The target is a STAS domain-containing protein from Paenibacillus.

Target sequence: MEHPFSMDIRYTEDAVLLDLQGELNKPAEAVLLGHHPWEEGLQGGRLCLVLNLQDINYINSAGMALLIRLARAGKKGKYHTFAYGVSEHYQKLFRMVGLTEYMMIYPEEQAVKERIAALREASSKDELS

Starting binder sequence: DEEEEEIEEILEELEEILKEGEKQGDDQFALMYRFYKLAKKKVGDNDPKLILDFMTDLLKIILPGDDKDEEEIEEIAEEKLKKIQ

Computed backbone of the complex, before any changes:
């Protein structure tokens, strides 16, 4: 196996971040879906899931199915799903299959952090007080 | 025109992904690549949007992972290929 899948998990106040490496394929499904019941919400009640794909070298058909399933889980779990580090090839594929309806794509982590901050500010804004 | 050029670029990038999948033994991407080539042969270079629409439909059938077997997917793909004008 030239590029085995691995995953690291990071937490911020608002987000769970998954740093993914290798190939996104059938073995990756077992690791990702077995780690947490994503349809039930995020750890600690967090509202944002962030997928770091910059070290993913290839996504096969099983990996695409995994991403679709994971991104749809966010709707049921009532959280936002973001991705960054997505190559041009995969950004176009993601748009074609409708994945971008469930997963917002950004060029880098800082852009995702700024989006999350804007979402939190808008949802918590009560200027009447 | 600019829309056709963008579509052609998308198809070239999709082709690269599917070709790599075939090389790695991904049966679903290999099947998609075969039908991509058949669609290109049928349509030629005159209307890349027809190829894109066909491939988009095919990808949406295959990638959700609803456990259709290869023979069932192939039958659906052949029917859709026949309908390309």
């Amino acid at each position: 196996m030239e590029h085995p899948f691995s995953m690291d998990i990071r937490y911020t106040e608002d987000a769970v971040l998954l740093d993914l490496q290798g190939e996104l394929n059938k073995p990756a499904e077992a690791v990702l879906l077995g780690h947490h019941p994503w349809e039930e919400g995020l750890q600690g009640g967090r509202l944002c899931l962030v997928l770091n794909l910059q070290d993913i070298n290839y996504i096969n058909s099983a990996g695409m199915a995994l991403l679709i399933r994971l991104a749809r889980a966010g709707k049921k779990g009532k959280y936002h799903t973001f991705a960054y580090g997505v190559s041009e090839h995969y950004q176009k594929l993601f748009r074609m299959v409708g994945l971008t309806e469930y997963m917002m794509i950004y060029p880098e982590e800082q852009a995702v952090k700024e989006r999350i901050a804007a979402l939190r500010e808008a949802s918590s804004k009560d200027e009447l007080s | 025109d600019e829309e056709e050029e963008e579509i052609e670029e998308i198809l070239e990038e999709l082709e690269e992904i599917l070709k790599e999948g075939e090389k790695q033994g991904d049966d679903q991407f290999a099947l998609m690549y075969r039908f991509y080539k058949l669609a290109k042969k049928k349509v030629g270079d005159n209307d890349p949007k027809l190829i894109l629409d066909f491939m988009t439909d095919l990808l949406k059938i295959i990638l959700p992972g609803d456990d259709k077997d290869e023979e069932e997917i192939e039958e659906i793909a052949e029917e859709k290929l026949k309908k390309i004008q």

Every structure and binding outcome here is predicted, and none has been measured.

The first variant puts L63M into helix 3 of the binder, and the modelled interaction gets much weaker. L63 rests against target S61 and M64, whereas the methionine version cannot be placed on the target with confidence. Both side chains are hydrophobic, so the compact, branched shape of leucine may be what matters. The starting design remains the template, meaning the best design so far and the basis for the next variant.

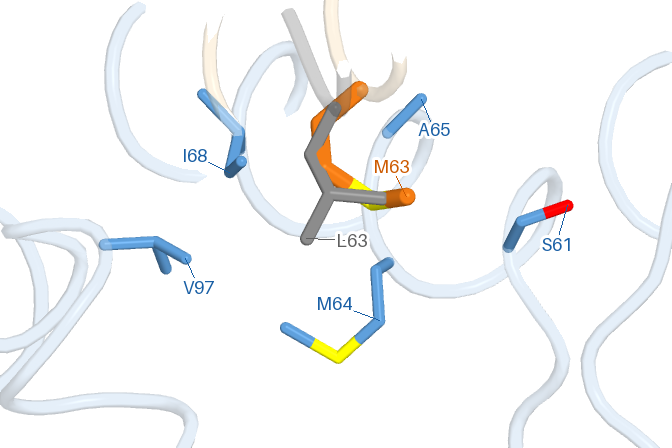
L63M beside target S61, M64, A65, I68 and V97, with the old side chain in gray, the new one in orange and target residues in blue. Here and below, any dashes link polar atoms that lie close in one sampled model; the text counts only contacts that most of the models share.

Combining G21V with M55F also weakens the modelled interaction sharply. In the template, the backbone of binder G21 hydrogen-bonds to target Y58, and binder M55 only grazes target M96. The variant has no reliable binding geometry. Added bulk at either site could be responsible, but the two effects cannot be separated.

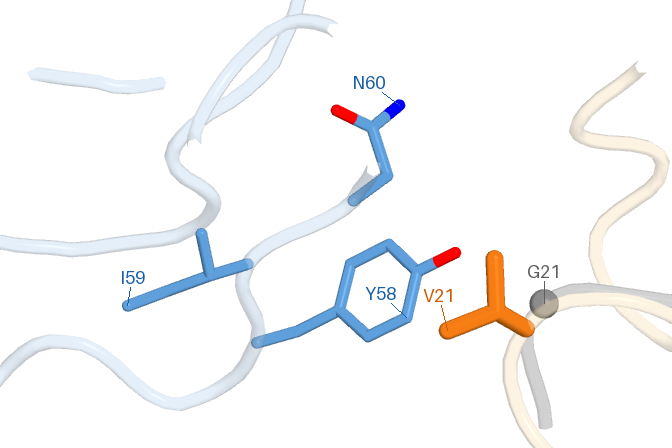
G21V with target Y58, I59 and N60.

With T56W in helix 3, the modelled interaction is far weaker. The small threonine sits against target M96, and no convincing complex emerges with tryptophan. A plausible reading is that the indole needs more room than this spot offers.

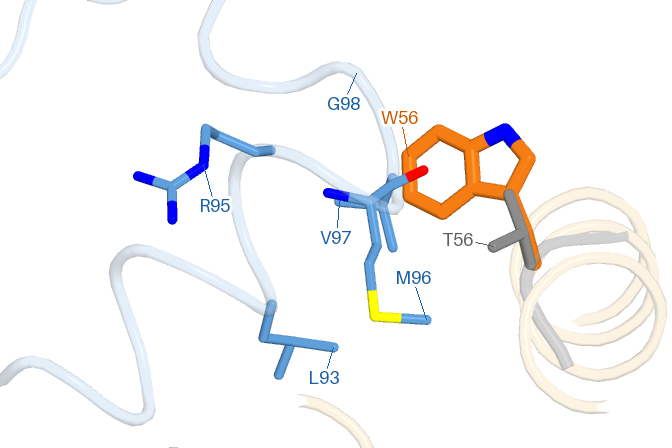
T56W laid onto the template's pose, near target L93, R95, M96, V97 and G98.

L14F, in helix 1, makes the modelled interaction weaker. Leucine touches target M96, and phenylalanine keeps that contact while also reaching L93. The contacts alone don't explain the loss, though a rigid ring may fit less comfortably here despite touching more of the target.

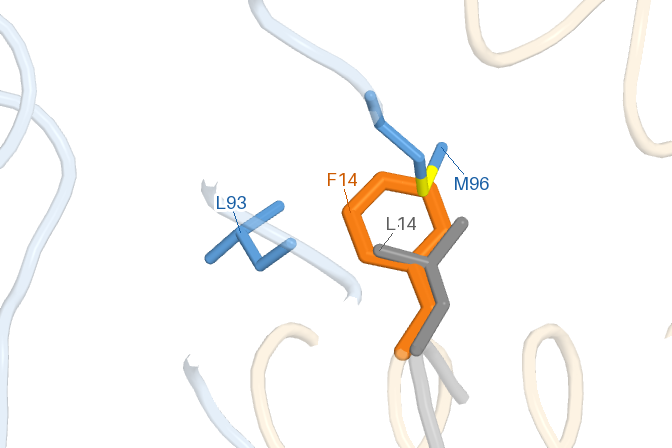
L14F next to target L93 and M96.

E20R reverses a charge on helix 1, and the modelled interaction gets stronger. Both side chains lie against target Y58, but arginine also forms a salt bridge with target E23. Offering that acid a positive partner probably accounts for the gain, which comes even though binder E13, I17 and L59 lose their close fit with target K92, L93 and M96, respectively. E20R joins the template.

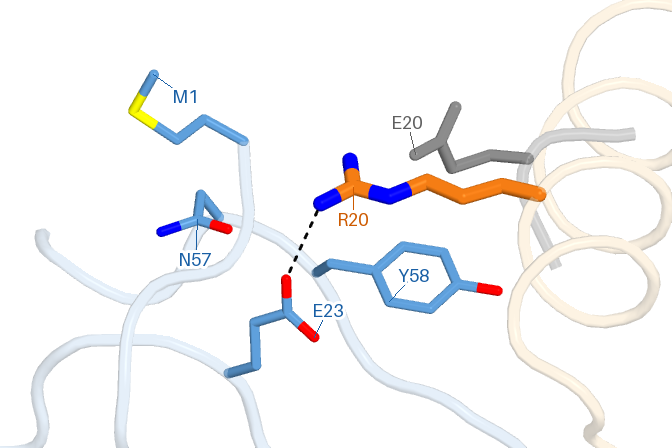
E20R with target M1, E23, N57 and Y58.

The next variant pairs R20I with D26N, giving a much weaker modelled interaction and no trustworthy placement. Isoleucine cannot reproduce the salt bridge from R20 to target E23. Binder D26, in the loop after helix 1, hydrogen-bonds to the backbone and side chain of target S61, and neutral asparagine may do that job less well. Either change, or both, could be to blame.

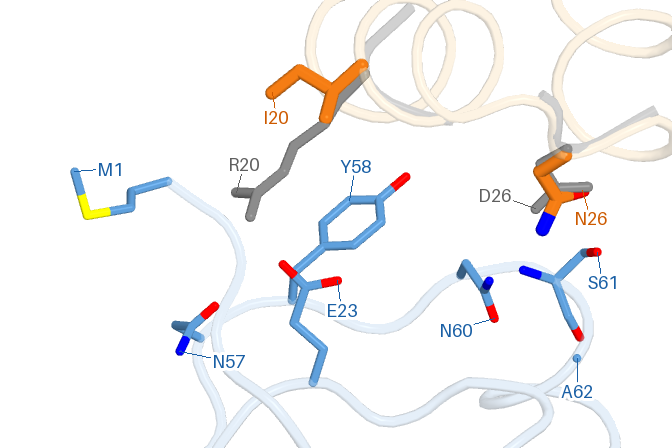
R20I and D26N superimposed on the template's pose, with target M1, E23, N57, Y58, N60, S61 and A62.

Q24R leaves the modelled interaction weaker. Like the glutamine, the arginine leans on target Y58, and it adds a salt bridge to target E23, so the contacts give no obvious reason for the result. Binder R20 already pairs with that glutamate, and another arginine one helical turn away may compete with it.

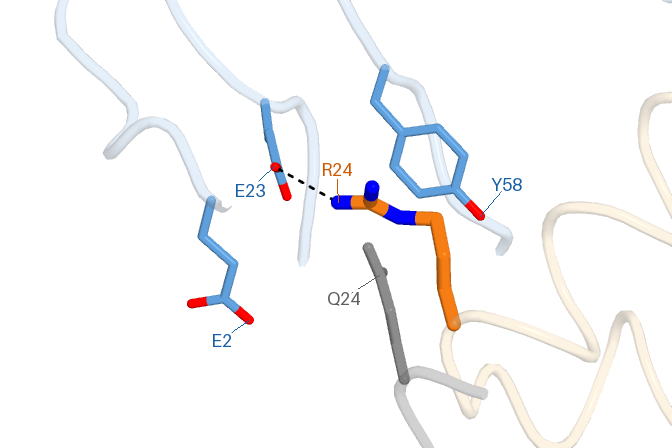
Q24R near target E2, E23 and Y58.

When R20E and R34K are made together, the modelled interaction becomes far weaker, with no dependable pose. R20E restores the starting glutamate and gives up the salt bridge to target E23. The starting design does dock with that glutamate, which suggests that R34K contributes too. However, binder R34 in helix 2 has no consistent target contact to explain why.

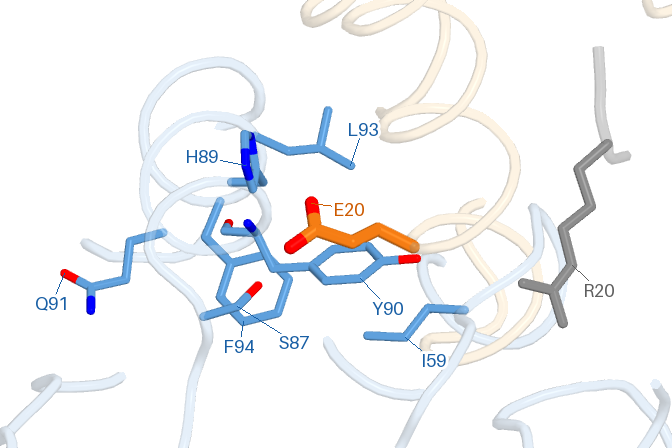
R20E overlaid on the template's pose, with target I59, S87, H89, Y90, Q91, L93 and F94.

I17W plus L63Y greatly weakens the modelled interaction. Binder I17 touches target Y90 and makes a backbone hydrogen bond to Y58. Tryptophan keeps both, spreads onto target Y58, M64 and L93, and bonds to the backbone of I59. Binder Y63 retains leucine's contacts with target S61 and M64, hydrogen-bonds to S61, and extends to A65, I68 and V97.

Elsewhere, binder L14 and L59 gain hydrophobic contacts, while D26 loses its bond to the side chain of target S61. The large rings may be nudging the loop out of position. Whatever the cause, more contact does not guarantee a better predicted fit.

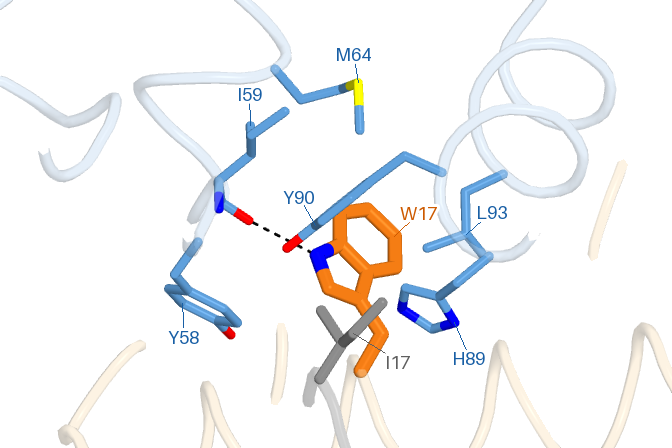
I17W among target Y58, I59, M64, H89, Y90 and L93.

E13S together with P64Y strengthens the modelled interaction. Binder E13 simply rests on target H89, while serine adds a hydrogen bond to it. In helix 3, binder P64 only brushes target A65, I68 and R72, but tyrosine settles against I68 and R72 and hydrogen-bonds to the backbone of V97. A ring tipped with a hydroxyl seems well suited to this mix of nonpolar surface and exposed backbone.

Binder L14 and I17 also regain contact with target M96 and L93, respectively, and binder R20 picks up a bond to the backbone of target N57. Neither substitution is tested alone, so the gain belongs to the pair, and both enter the template.

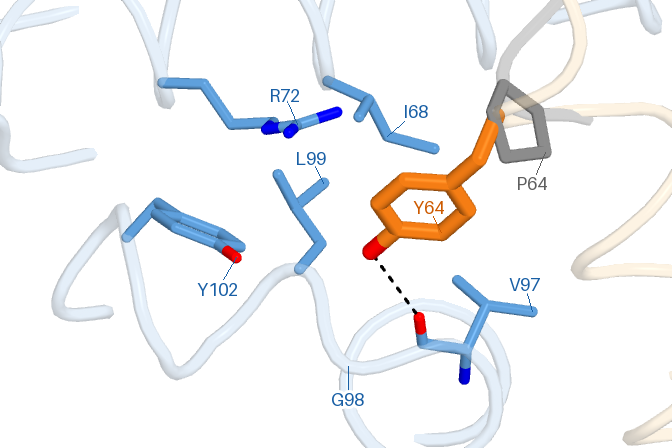
P64Y with target I68, R72, V97, G98, L99 and Y102.

After R20K, the modelled interaction is about the same. Lysine stays against target Y58 but lacks arginine's salt bridge to E23 and hydrogen bonds to N57. Those particular bonds seem dispensable in this template, and a long, positive side chain may be enough. The template keeps R20.

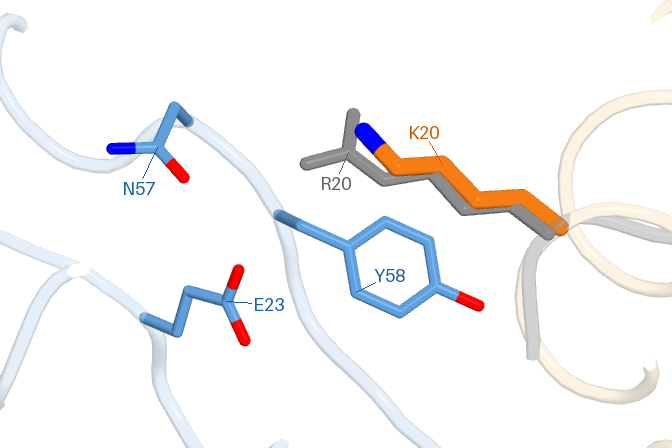
R20K beside target E23, N57 and Y58.

Q24E makes little difference to the modelled interaction. Glutamine's contact with target Y58 gives way to a negative charge near target E23, and binder R20 loses its bond to the backbone of target N57. These changes look unfavorable yet carry no clear cost, perhaps because solvent screens the repulsion. Q24 stays.

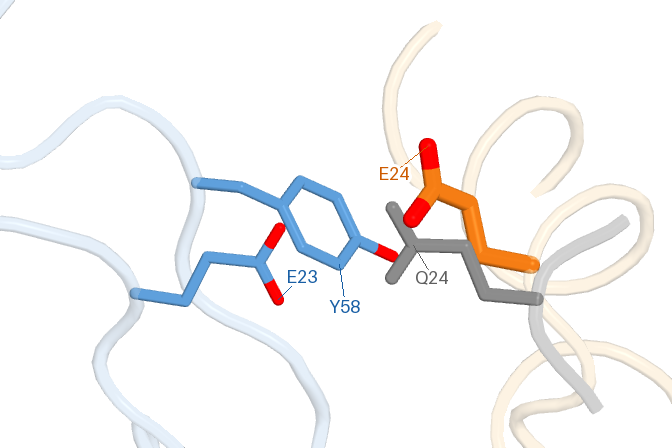
Q24E with target E23 and Y58.

G21A adds a methyl group to helix 1, and the modelled interaction grows stronger. Alanine only skims target Y58, and the backbone hydrogen bonds to that tyrosine from binder positions 17 and 21 disappear. Meanwhile, binder D26 comes into contact with target N60. Alanine favors helices more than glycine does, so a steadier helix or a better-seated loop could explain the gain. A21 is carried forward.

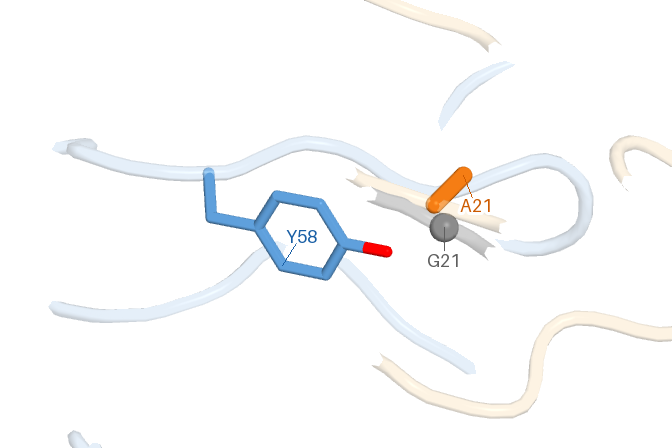
G21A next to target Y58.

With E6R and Q24R, the modelled interaction holds roughly level. Binder position 6 has no lasting target contact before or after. R24 again keeps glutamine's contact with target Y58 and adds a salt bridge to E23, with no evident benefit. Neither substitution is kept.

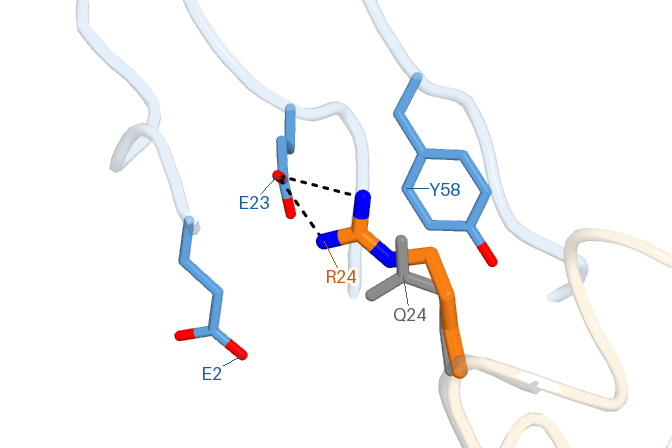
Q24R alongside target E2, E23 and Y58.

L63M, now made in the current template, gives a weaker modelled interaction. Leucine here nestles among target S61, M64, I68 and V97. Methionine trades S61 for L93, and binder R20 loses its bond to the backbone of target N57. The complex stays recognizable this time, but both backgrounds suggest that leucine's shape suits the site better.

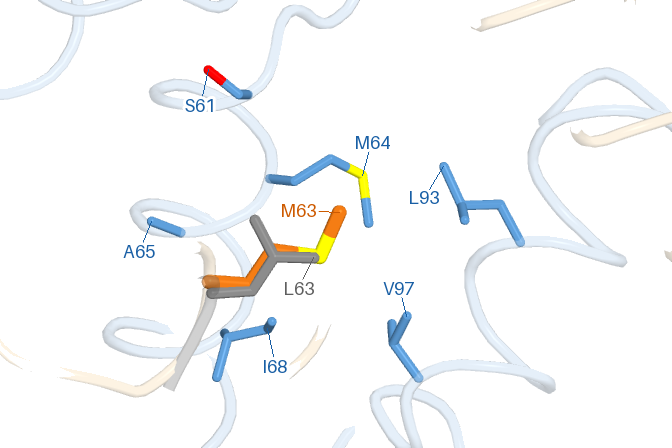
L63M among target S61, M64, A65, I68, L93 and V97.

Pairing E16F with Q24R leaves the modelled interaction essentially unchanged. Binder E16 hydrogen-bonds to target H89, whereas phenylalanine lies against it. R24 keeps the contact with target Y58 and forms salt bridges to target E2 and E23. In the binder's loop, D27 takes over from D26 in bonding to target S61 and also touches N60, so the serine still has an aspartate partner. The template is retained.

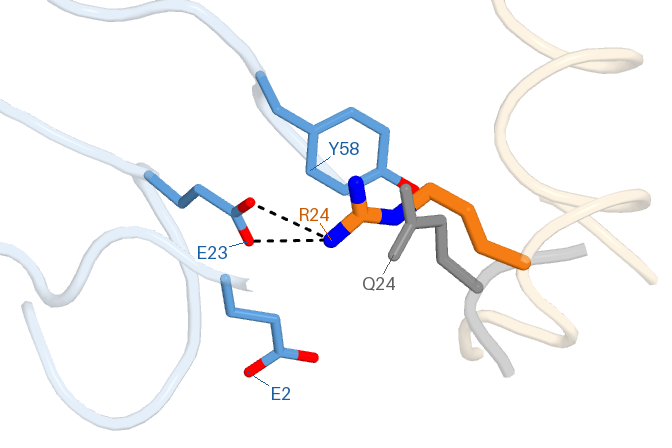
Q24R with target E2, E23 and Y58.

E16F by itself also has no clear effect on the modelled interaction. The hydrogen bond to target H89 is again exchanged for contact with the phenyl ring, apparently an even trade, and E16 stays.

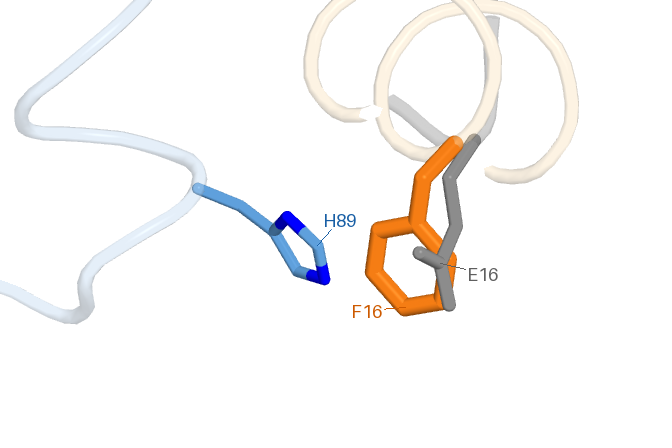
E16F beside target H89.

The best design overall carries E13S, E20R, G21A and P64Y. Its modelled interaction is much stronger than that of the starting binder, and its interface is predicted with confidence.

Final binder sequence: DEEEEEIEEILESLEEILKRAEKQGDDQFALMYRFYKLAKKKVGDNDPKLILDFMTDLLKIILYGDDKDEEEIEEIAEEKLKKIQ

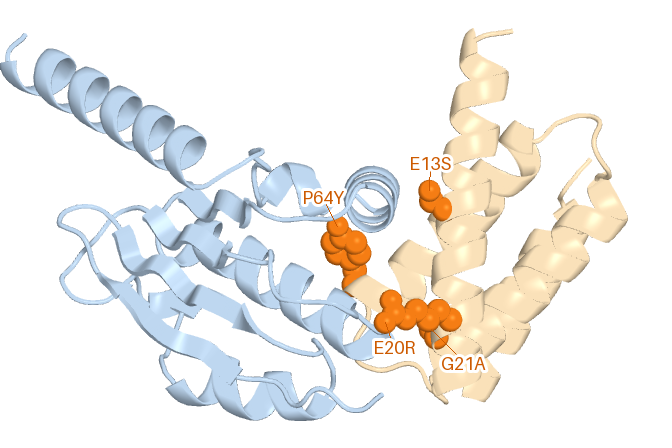
The final complex, with the target in pale blue, the binder in pale orange and side chains that differ from the start as orange spheres.

For this target, the predictions favor a hydrophobic center built from moderately sized side chains. Binder I10, L14, L52 and L59 gather around target M96, and binder L59 and K60 meet V97. Binder I17 covers target H89, Y90 and L93, while binder F29 and L63 both engage target S61 and M64. Leucine is preferred to phenylalanine at position 14 and to methionine at 63.

Around that center, they favor matched polar groups. Binder D26 and Q28 hydrogen-bond to target S61, and arginine or lysine at position 20 lies along target Y58 near E23. Alanine is preferred to glycine at 21. Serine at 13 and tyrosine at 64 are favored as a pair, with the serine bonding to target H89 and the tyrosine reaching target I68, R72 and the backbone of V97 to L99. Position 16 accepts glutamate or phenylalanine, and 24 accepts glutamine or glutamate.

The predictions argue against tryptophan at 56 and the bulky pairs G21V/M55F and I17W/L63Y, as well as R20I/D26N and R20E/R34K, which both remove the positive charge at 20. Arginine at 24 brings no predicted gain in any variant tried, despite its salt bridges.